Scientist: The target is a Saccharomonospora bacteriocin of the lactococcin 972 family: MRVKKLMASAVVAGALTTGVGALSVPAFAESAQAQGDVSTMACGVRAWEPTVSGGTLTGRTGRGGCTTRTTYLWSQVKRDINNWPDRVHGENYRTYVVNAYVDARGGCGPAARHYTEGWATSGGADESGHPWRC

The starting binder is a nanobody, numbered sequentially: DVQLQASGGGSVQAGGSLRLSCVASQNNIFSYLAGWYRQVPGSQRERVALIVRGSPYYAGSVEGRFTISRDNAKNSIYLQMNNLKPEDSAVYYCRALGDDDYWGQGTQVTVSS

Co-folded model of the target and the binder:
């Protein structure tokens, strides 16, 4: 039996990050670009739940609160498939960044749960919630 | 269907070495992004080593002691683990990421003091 997405879902225990305890506002930080919004994070990586517009999934990953460069900052938007390898619908990366956002984009397939996974090669990773999309 | 088979785990004393292997059932599975992860029960799975576009990247805790490598002719990746410490004890998983996200079943490494 192969490693299942349950283990990847256990890594999604990064759900603790979406539990910001923020009483308002994270939408503005996520949708507004990286203008100072990431300055309130401890150095780390955050992945936002995918959005859909015009049949296109977008999965955003951000690195914030850091002072050192990462060689890669990587984002993937994936379909959560029970008992099968998850399907990568889109990916993107940026290179040689300190703090930044990167959006992975891909076309919708079937309606299912989808999520964003992001990481930096210097360290840090996150996985979003798995909302129903497409 | 692609399968990743991880092997080479076992029990060693601190300071020892092990070499993990992961074989894919199809060609070109490790050609894009491949790596090793580990998990101790009750903890989140952590990245140990990656090959990203041909270059290796390591977790700080293993840098200088572990070496990831790839043999495309054998559809395999490896993790050479030297100077093992009790803190390295975990289940080690290989991963291949392309259009799909593949994981191996894991191989146990136990390092006793």
């Amino acid at each position: 039996m192969r490693v299942k997405k349950l283990m990847a879902s256990a890594v999604v225990a990064g759900a603790l990050t979406t539990g910001v305890g923020a009483l308002s506002v994270p939408a503005f930080a996520e949708s507004a670009q990286a203008q100072g919004d990431v300055s309130t994070m401890a150095c780390g990586v955050r992945a936002w739940e995918p959005t859909v517009s015009g049949g296109t999934l977008t999965g955003r990953t951000g690195r914030g609160g850091c002072t050192t460069r990462t060689t890669y900052l990587w984002s993937q938007v994936k379909r959560d498939i029970n008992n099968w390898p998850d399907r990568v619908h889109g990916e993107n990366y940026r290179t040689y960044v300190v703090n930044a956002y990167v959006d992975a984009r891909g076309g919708c397939g079937p309606a299912a749960r989808h999520y964003t996974e992001g990481w930096a090669t210097s360290g840090g990773a996150d996985e979003s919630g798995h909302p129903w999309r497409c | 269907d692609v399968q990743l088979q991880a092997s080479g785990g076992g029990s060693v004393q601190a300071g020892g070495s092990l070499r993990l292997s992961c074989v894919a059932s199809q060609n070109n599975i490790f050609s894009y992004l491949a790596g090793w992860y580990r998990q101790v029960p009750g903890s989140q799975r952590e990245r140990v080593a990656l090959i990203v576009r041909g270059s290796p990247y390591y977790a700080g805790s293993v840098e200088g002691r572990f070496t990831i490598s790839r043999d495309n002719a054998k559809n395999s990746i490896y993790l050479q683990m030297n100077n093992l410490k009790p803190e390295d004890s975990a289940v080690y998983y290989c991963r291949a990421l392309g259009d799909d996200d593949y994981w191996g079943q894991g191989t146990q490494v136990t390092v006793s003091s």

How does it sit?

Colleague: Structures and binding changes here are computed, reflecting a model's assessment of each variant's interface rather than measurement. CDR1 and CDR2 cover the target's aromatic strand residues Tyr72, Trp74, Tyr93 and Trp119. CDR3 runs along its Pro85 to Val88 stretch and forms salt bridges with its Lys78, Arg87 and Glu117. Each step mutates the parent, the best nanobody so far.

Scientist: Could R53L, Y57Q and D99N together boost binding?

Colleague: No, predicted binding falls sharply. The variant has no reliable placement, so I can only describe the parent's contacts. Binder Arg53 hydrogen-bonds to target Tyr93, Tyr57 rests against target Tyr72, and Asp99 pairs backbones with target Val88.

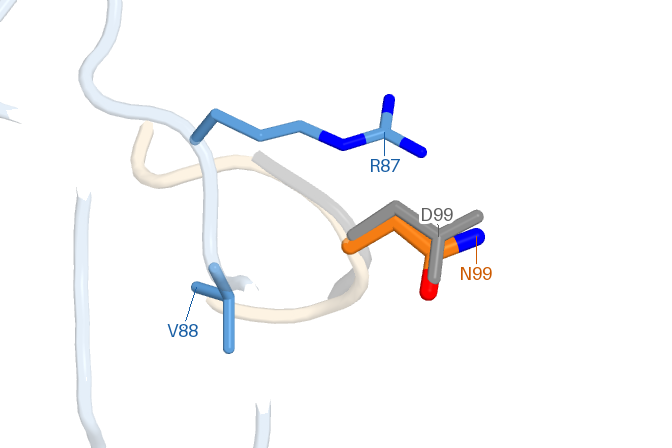
D99N laid onto the parent's pose near target Arg87 and Val88, with the old side chain gray, the new orange and target residues blue. These views use one predicted model apiece and draw its polar contacts as dashes; some don't hold up in repeat predictions, and the text doesn't count them.

Scientist: Do Y57W, L97V and D99F leave affinity intact?

Colleague: No, predicted affinity drops steeply, with no dependable pose. Valine shortens the side chain touching target Gln76, while the other mutations add bulk. I can't separate their effects.

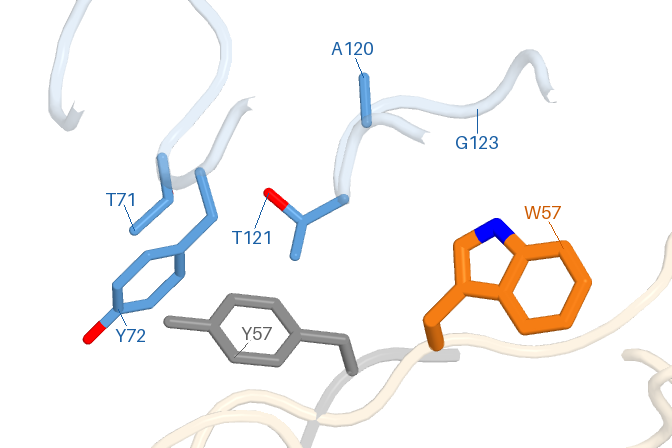
Y57W with target Thr71, Tyr72 and Thr121.

Scientist: Does the R53W variant bind more tightly than the parent?

Colleague: No, far less tightly in the prediction, and its placement is uncertain. Tryptophan may be too bulky where arginine lies against the target's Tyr72 and Tyr93.

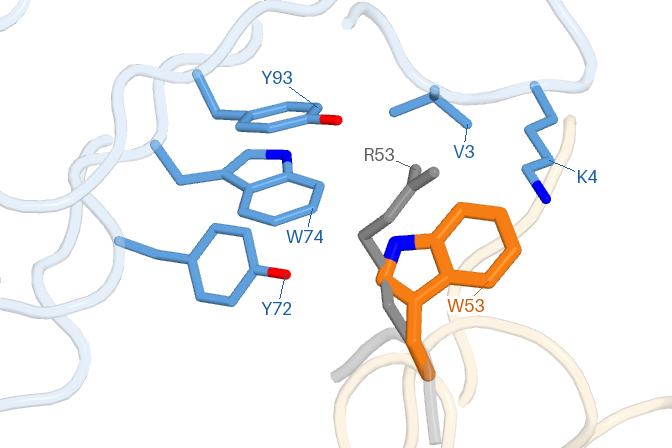
R53W with target Tyr72, Trp74 and Tyr93.

Scientist: Do Y32N, D100S and Y102Q compromise binding?

Colleague: Yes, predicted binding is weaker, with no settled pose. They remove binder Tyr32's ring from target Trp74 and Glu91, Asp100's charge from target Arg87, and Tyr102's ring from target Pro85. Any could matter.

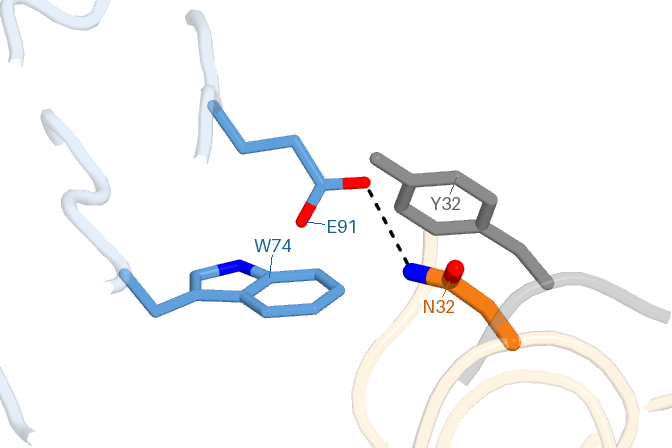
Y32N with target Trp74 and Glu91.

Scientist: Is complex formation favoured or disfavoured by Y57T?

Colleague: Strongly disfavoured, the model predicts, and it can't place the variant reliably. Threonine is probably too short to replace a ring spanning the target's Thr71, Tyr72 and Thr121.

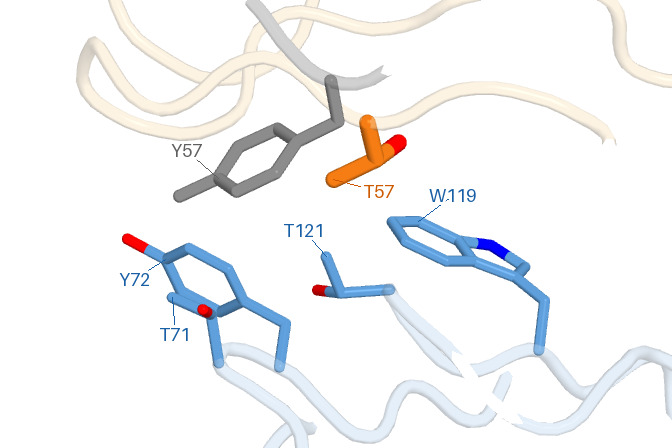
Y57T with target Thr71, Tyr72 and Thr121.

Scientist: Could Y32R strengthen binding?

Colleague: No, expected binding is much weaker. The parent's tyrosine touches target Trp74 and hydrogen-bonds to target Glu91. Arginine could pair with that glutamate, but no trustworthy pose emerges to show it.

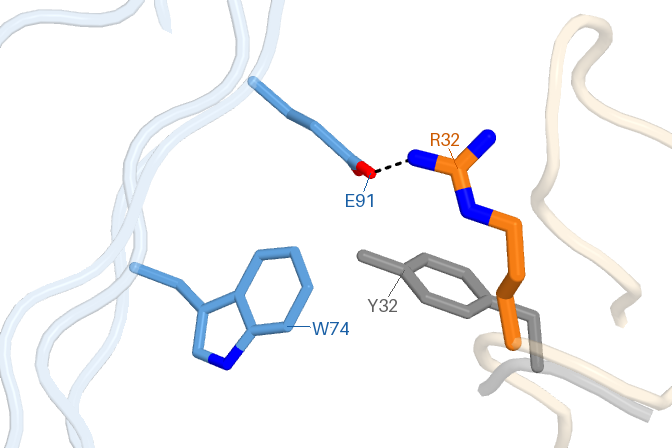
Y32R with target Trp74 and Glu91.

Scientist: Does S55R preserve affinity?

Colleague: No, computed affinity falls a long way. Binder Ser55 has no steady target contact and the variant's pose is unresolved, so contacts don't explain this.

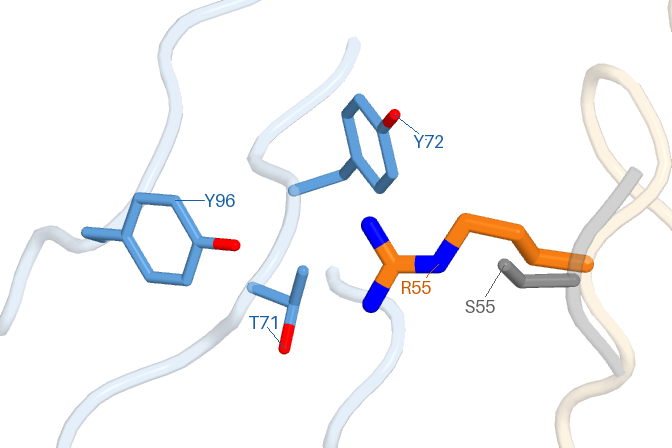
S55R laid onto the parent's pose near target Thr71, Tyr72 and Tyr96.

Scientist: With I29V, Y32R and D100Y, does the nanobody bind more tightly?

Colleague: Yes, far more tightly by prediction, and this becomes the parent. Binder Arg32 trades tyrosine's contacts for a salt bridge with target Glu91. Tyr100 gives up aspartate's salt bridge but lies against the target's Trp84, Pro85 and Arg87. Position 29 makes no steady contact either way.

Since Y32R alone fares badly, the gain seems to need one or both of its companions. The new ring is a plausible contributor, but it isn't isolated here.

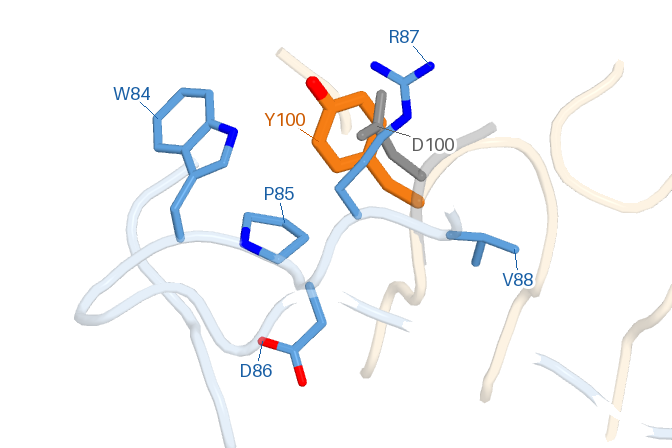
D100Y with target Trp84, Pro85 and Arg87.

Scientist: Does R53F compromise binding?

Colleague: No, it's a predicted improvement and is carried forward. In this parent, binder Arg53 touches only target Tyr72, whereas phenylalanine also reaches Trp74 and Tyr93. A compact nonpolar ring seems to suit that aromatic cluster.

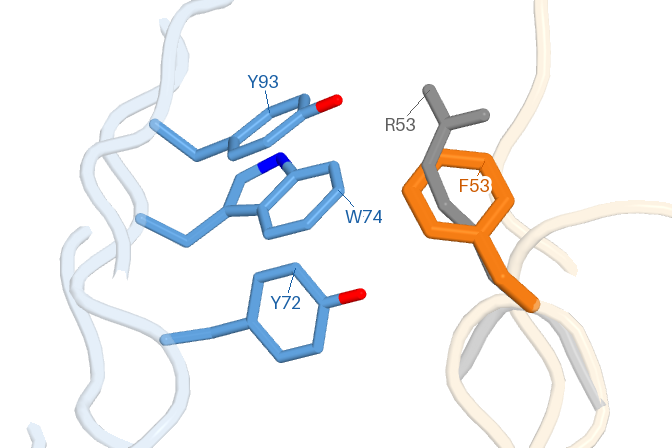
R53F with target Tyr72, Trp74 and Tyr93.

Scientist: Do V52I, F53Y, Y57I and D101N favour or disfavour the complex?

Colleague: They strongly disfavour it in the model, and the pose shifts. Binder position 52 loses target Trp119, 53 loses Tyr93, and 57 keeps only Thr121. Asn101 holds target Lys78 by a hydrogen bond instead of a salt bridge, and binder Arg47 loses its bond to target Ala120. New contacts from binder Leu97 to the target's Gln76 backbone and Trp119 apparently don't compensate.

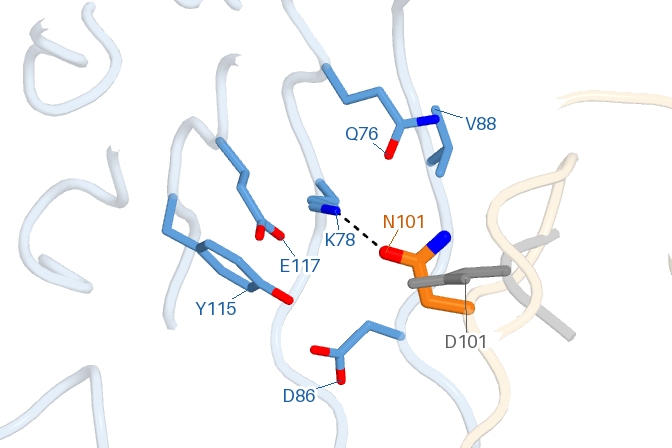
D101N with target Lys78, Asp86 and Glu117.

Scientist: Could R32K, L33D, V52D and D101I improve binding?

Colleague: No, they likely reduce it greatly, leaving no convincing pose. The aspartates replace hydrophobic residues against the target's Trp74 and Trp119, where burying charge should be costly. Isoleucine also can't form the salt bridge to target Lys78.

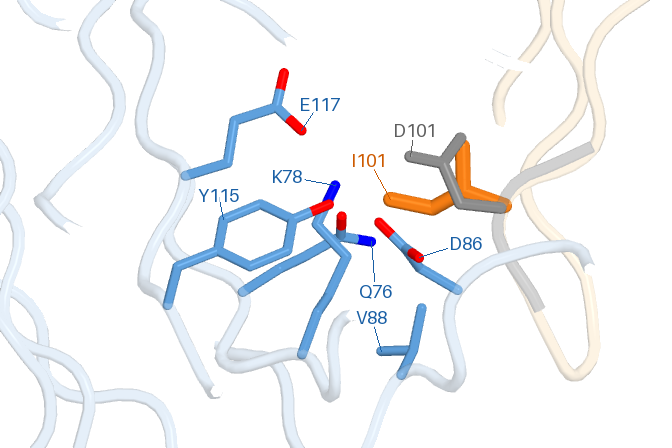
D101I laid onto the parent's pose near target Lys78, Asp86 and Glu117.

Scientist: Is affinity intact after S31K, L33I, L97I and G98L?

Colleague: Predicted affinity actually increases, making this the new parent. Binder Ile33 keeps leucine's contacts with target Trp74 and Trp119, and Ile97 stays on target Gln76. Position 31 still has no steady partner, and 98 still just grazes target Val88. The unmutated binder Asp99 gains a salt bridge with target Arg87, perhaps through a subtle change in CDR3's shape. No single mutation can take the credit.

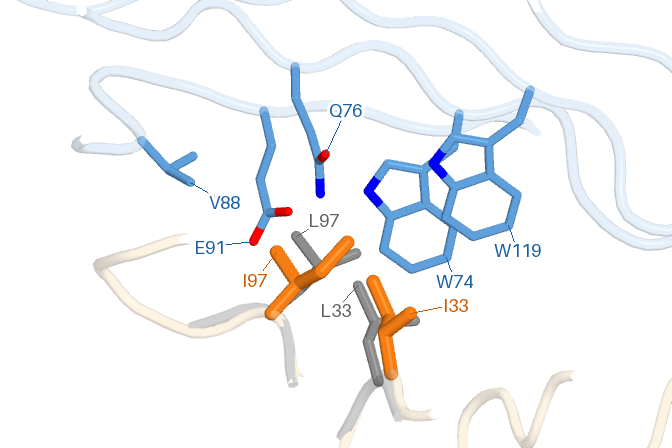
L33I and L97I with target Trp74, Gln76 and Trp119.

Scientist: Does a variant with R32H, F53L, Y57S and I97Y hold on more tightly?

Colleague: No, it's modelled as binding far less tightly. Binder His32 swaps the salt bridge to target Glu91 for a hydrogen bond and touches Trp74. Ser57 loses target Thr71. Leu53 keeps phenylalanine's partners, and Tyr97 adds a hydrogen bond to target Glu117. The lost charge pair and smaller side chains may outweigh the additions.

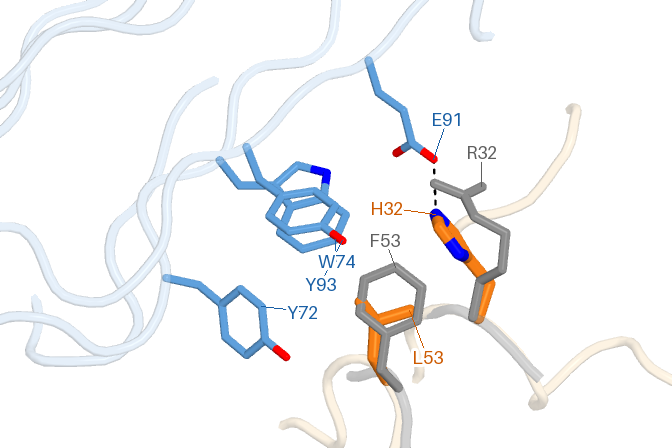
F53L and R32H with target Tyr72, Trp74, Glu91 and Tyr93.

Scientist: Does Y100I hurt binding?

Colleague: Yes, predicted binding weakens. The parent's tyrosine covers the target's Trp84, Pro85, Asp86 and Arg87, while isoleucine reaches only Pro85. This lone mutation suggests that the ring's breadth matters beyond simple hydrophobicity.

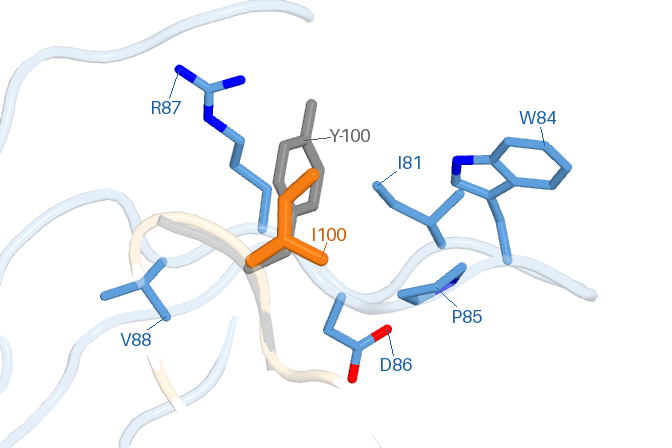
Y100I with target Trp84, Pro85, Asp86 and Arg87.

Scientist: Is the complex favoured or disfavoured by R32N, Y57N and D99N?

Colleague: Heavily disfavoured, by prediction, with no credible pose. The asparagines remove the charges pairing with target Glu91 and Arg87, along with the ring against target Thr71 and Thr121.

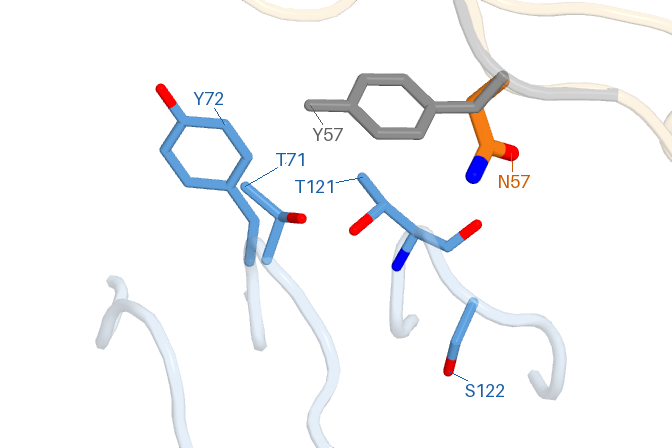
Y57N laid onto the parent's pose near target Thr71, Tyr72 and Thr121.

Scientist: Could L50I, F53I, D99S and Y100D boost binding?

Colleague: No, a large loss is predicted. Binder Ile50 stays on target Trp119, but Ile53 keeps only Tyr72. Ser99 retains the backbone pairing with target Val88 while losing its bonds to Arg87. Asp100 picks up a salt bridge to that arginine but gives up the ring's broad contact, so the charge pair seems insufficient to offset the lost packing.

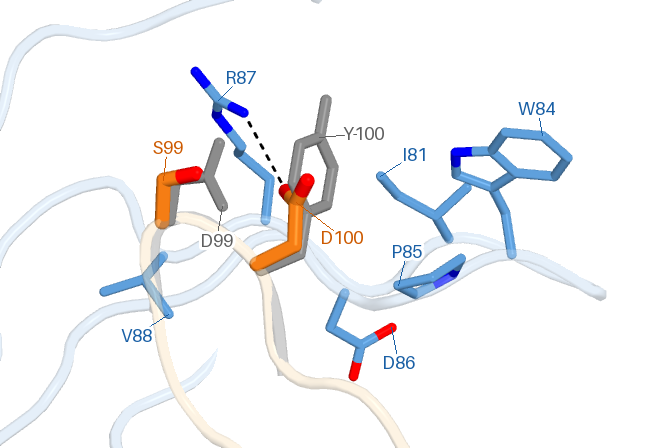
Y100D and D99S with target Trp84, Pro85, Arg87 and Val88.

Scientist: Does F53M leave affinity intact?

Colleague: Yes, predicted affinity is about level, and the parent stays. Methionine keeps the target's Tyr72 and Trp74 but loses Tyr93, while binder Val52 gains contact with target Thr121. A flexible hydrophobic chain can apparently stand in for this ring.

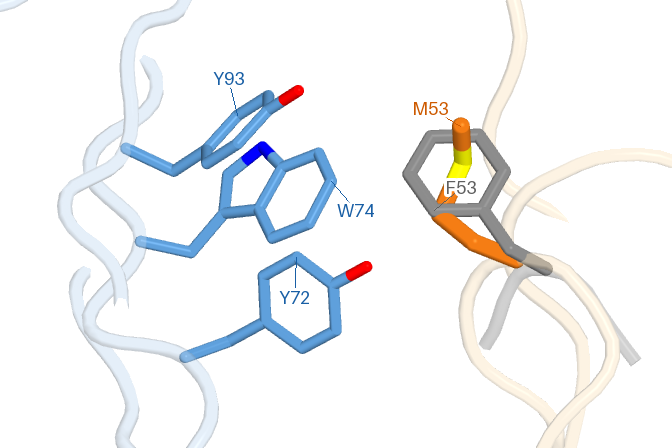
F53M with target Tyr72, Trp74 and Tyr93.

Scientist: Which design is best overall?

Colleague: The one carrying I29V, S31K, Y32R, L33I, R53F, L97I, G98L and D100Y: DVQLQASGGGSVQAGGSLRLSCVASQNNVFKRIAGWYRQVPGSQRERVALIVFGSPYYAGSVEGRFTISRDNAKNSIYLQMNNLKPEDSAVYYCRAILDYDYWGQGTQVTVSS

Its predicted binding is far better than the start's, and its interface is modelled with confidence.

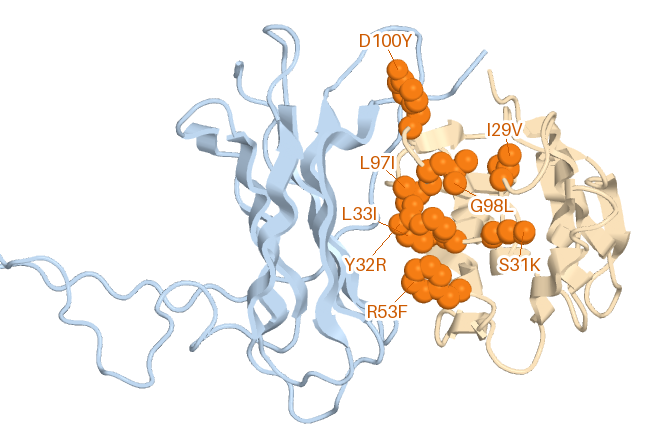
The final complex, with the target pale blue, the binder pale orange and side chains that differ from the start as orange spheres.

Scientist: So what does this target want from a binder?

Colleague: The predictions favour hydrophobic cover over its aromatic strands: binder Ile33, Leu50 and Val52 against Trp119 and its neighbours, and phenylalanine or methionine at 53 against Tyr72 and Trp74. They favour tyrosine at binder 57 beside target Thr71 and Thr121, and at 100 across the target's Trp84 to Arg87 stretch.

Around that packing, the preferred design matches charges: binder Arg32 with target Glu91, Arg95 with Glu117, Asp99 with Arg87, and Asp101 with Lys78. Binder Asp99 and Asp101 also pair backbones with the target. These charges are less firmly established, since none is removed alone and Arg32 helps, if at all, only in company.

The predictions argue against shrinking binder Tyr57 or Tyr100 and, in the starting design at least, against tryptophan at 53 or arginine at 55. On the weaker evidence of combined mutations, they also discourage acids against the target's tryptophans and neutralising the salt bridges of the preferred design.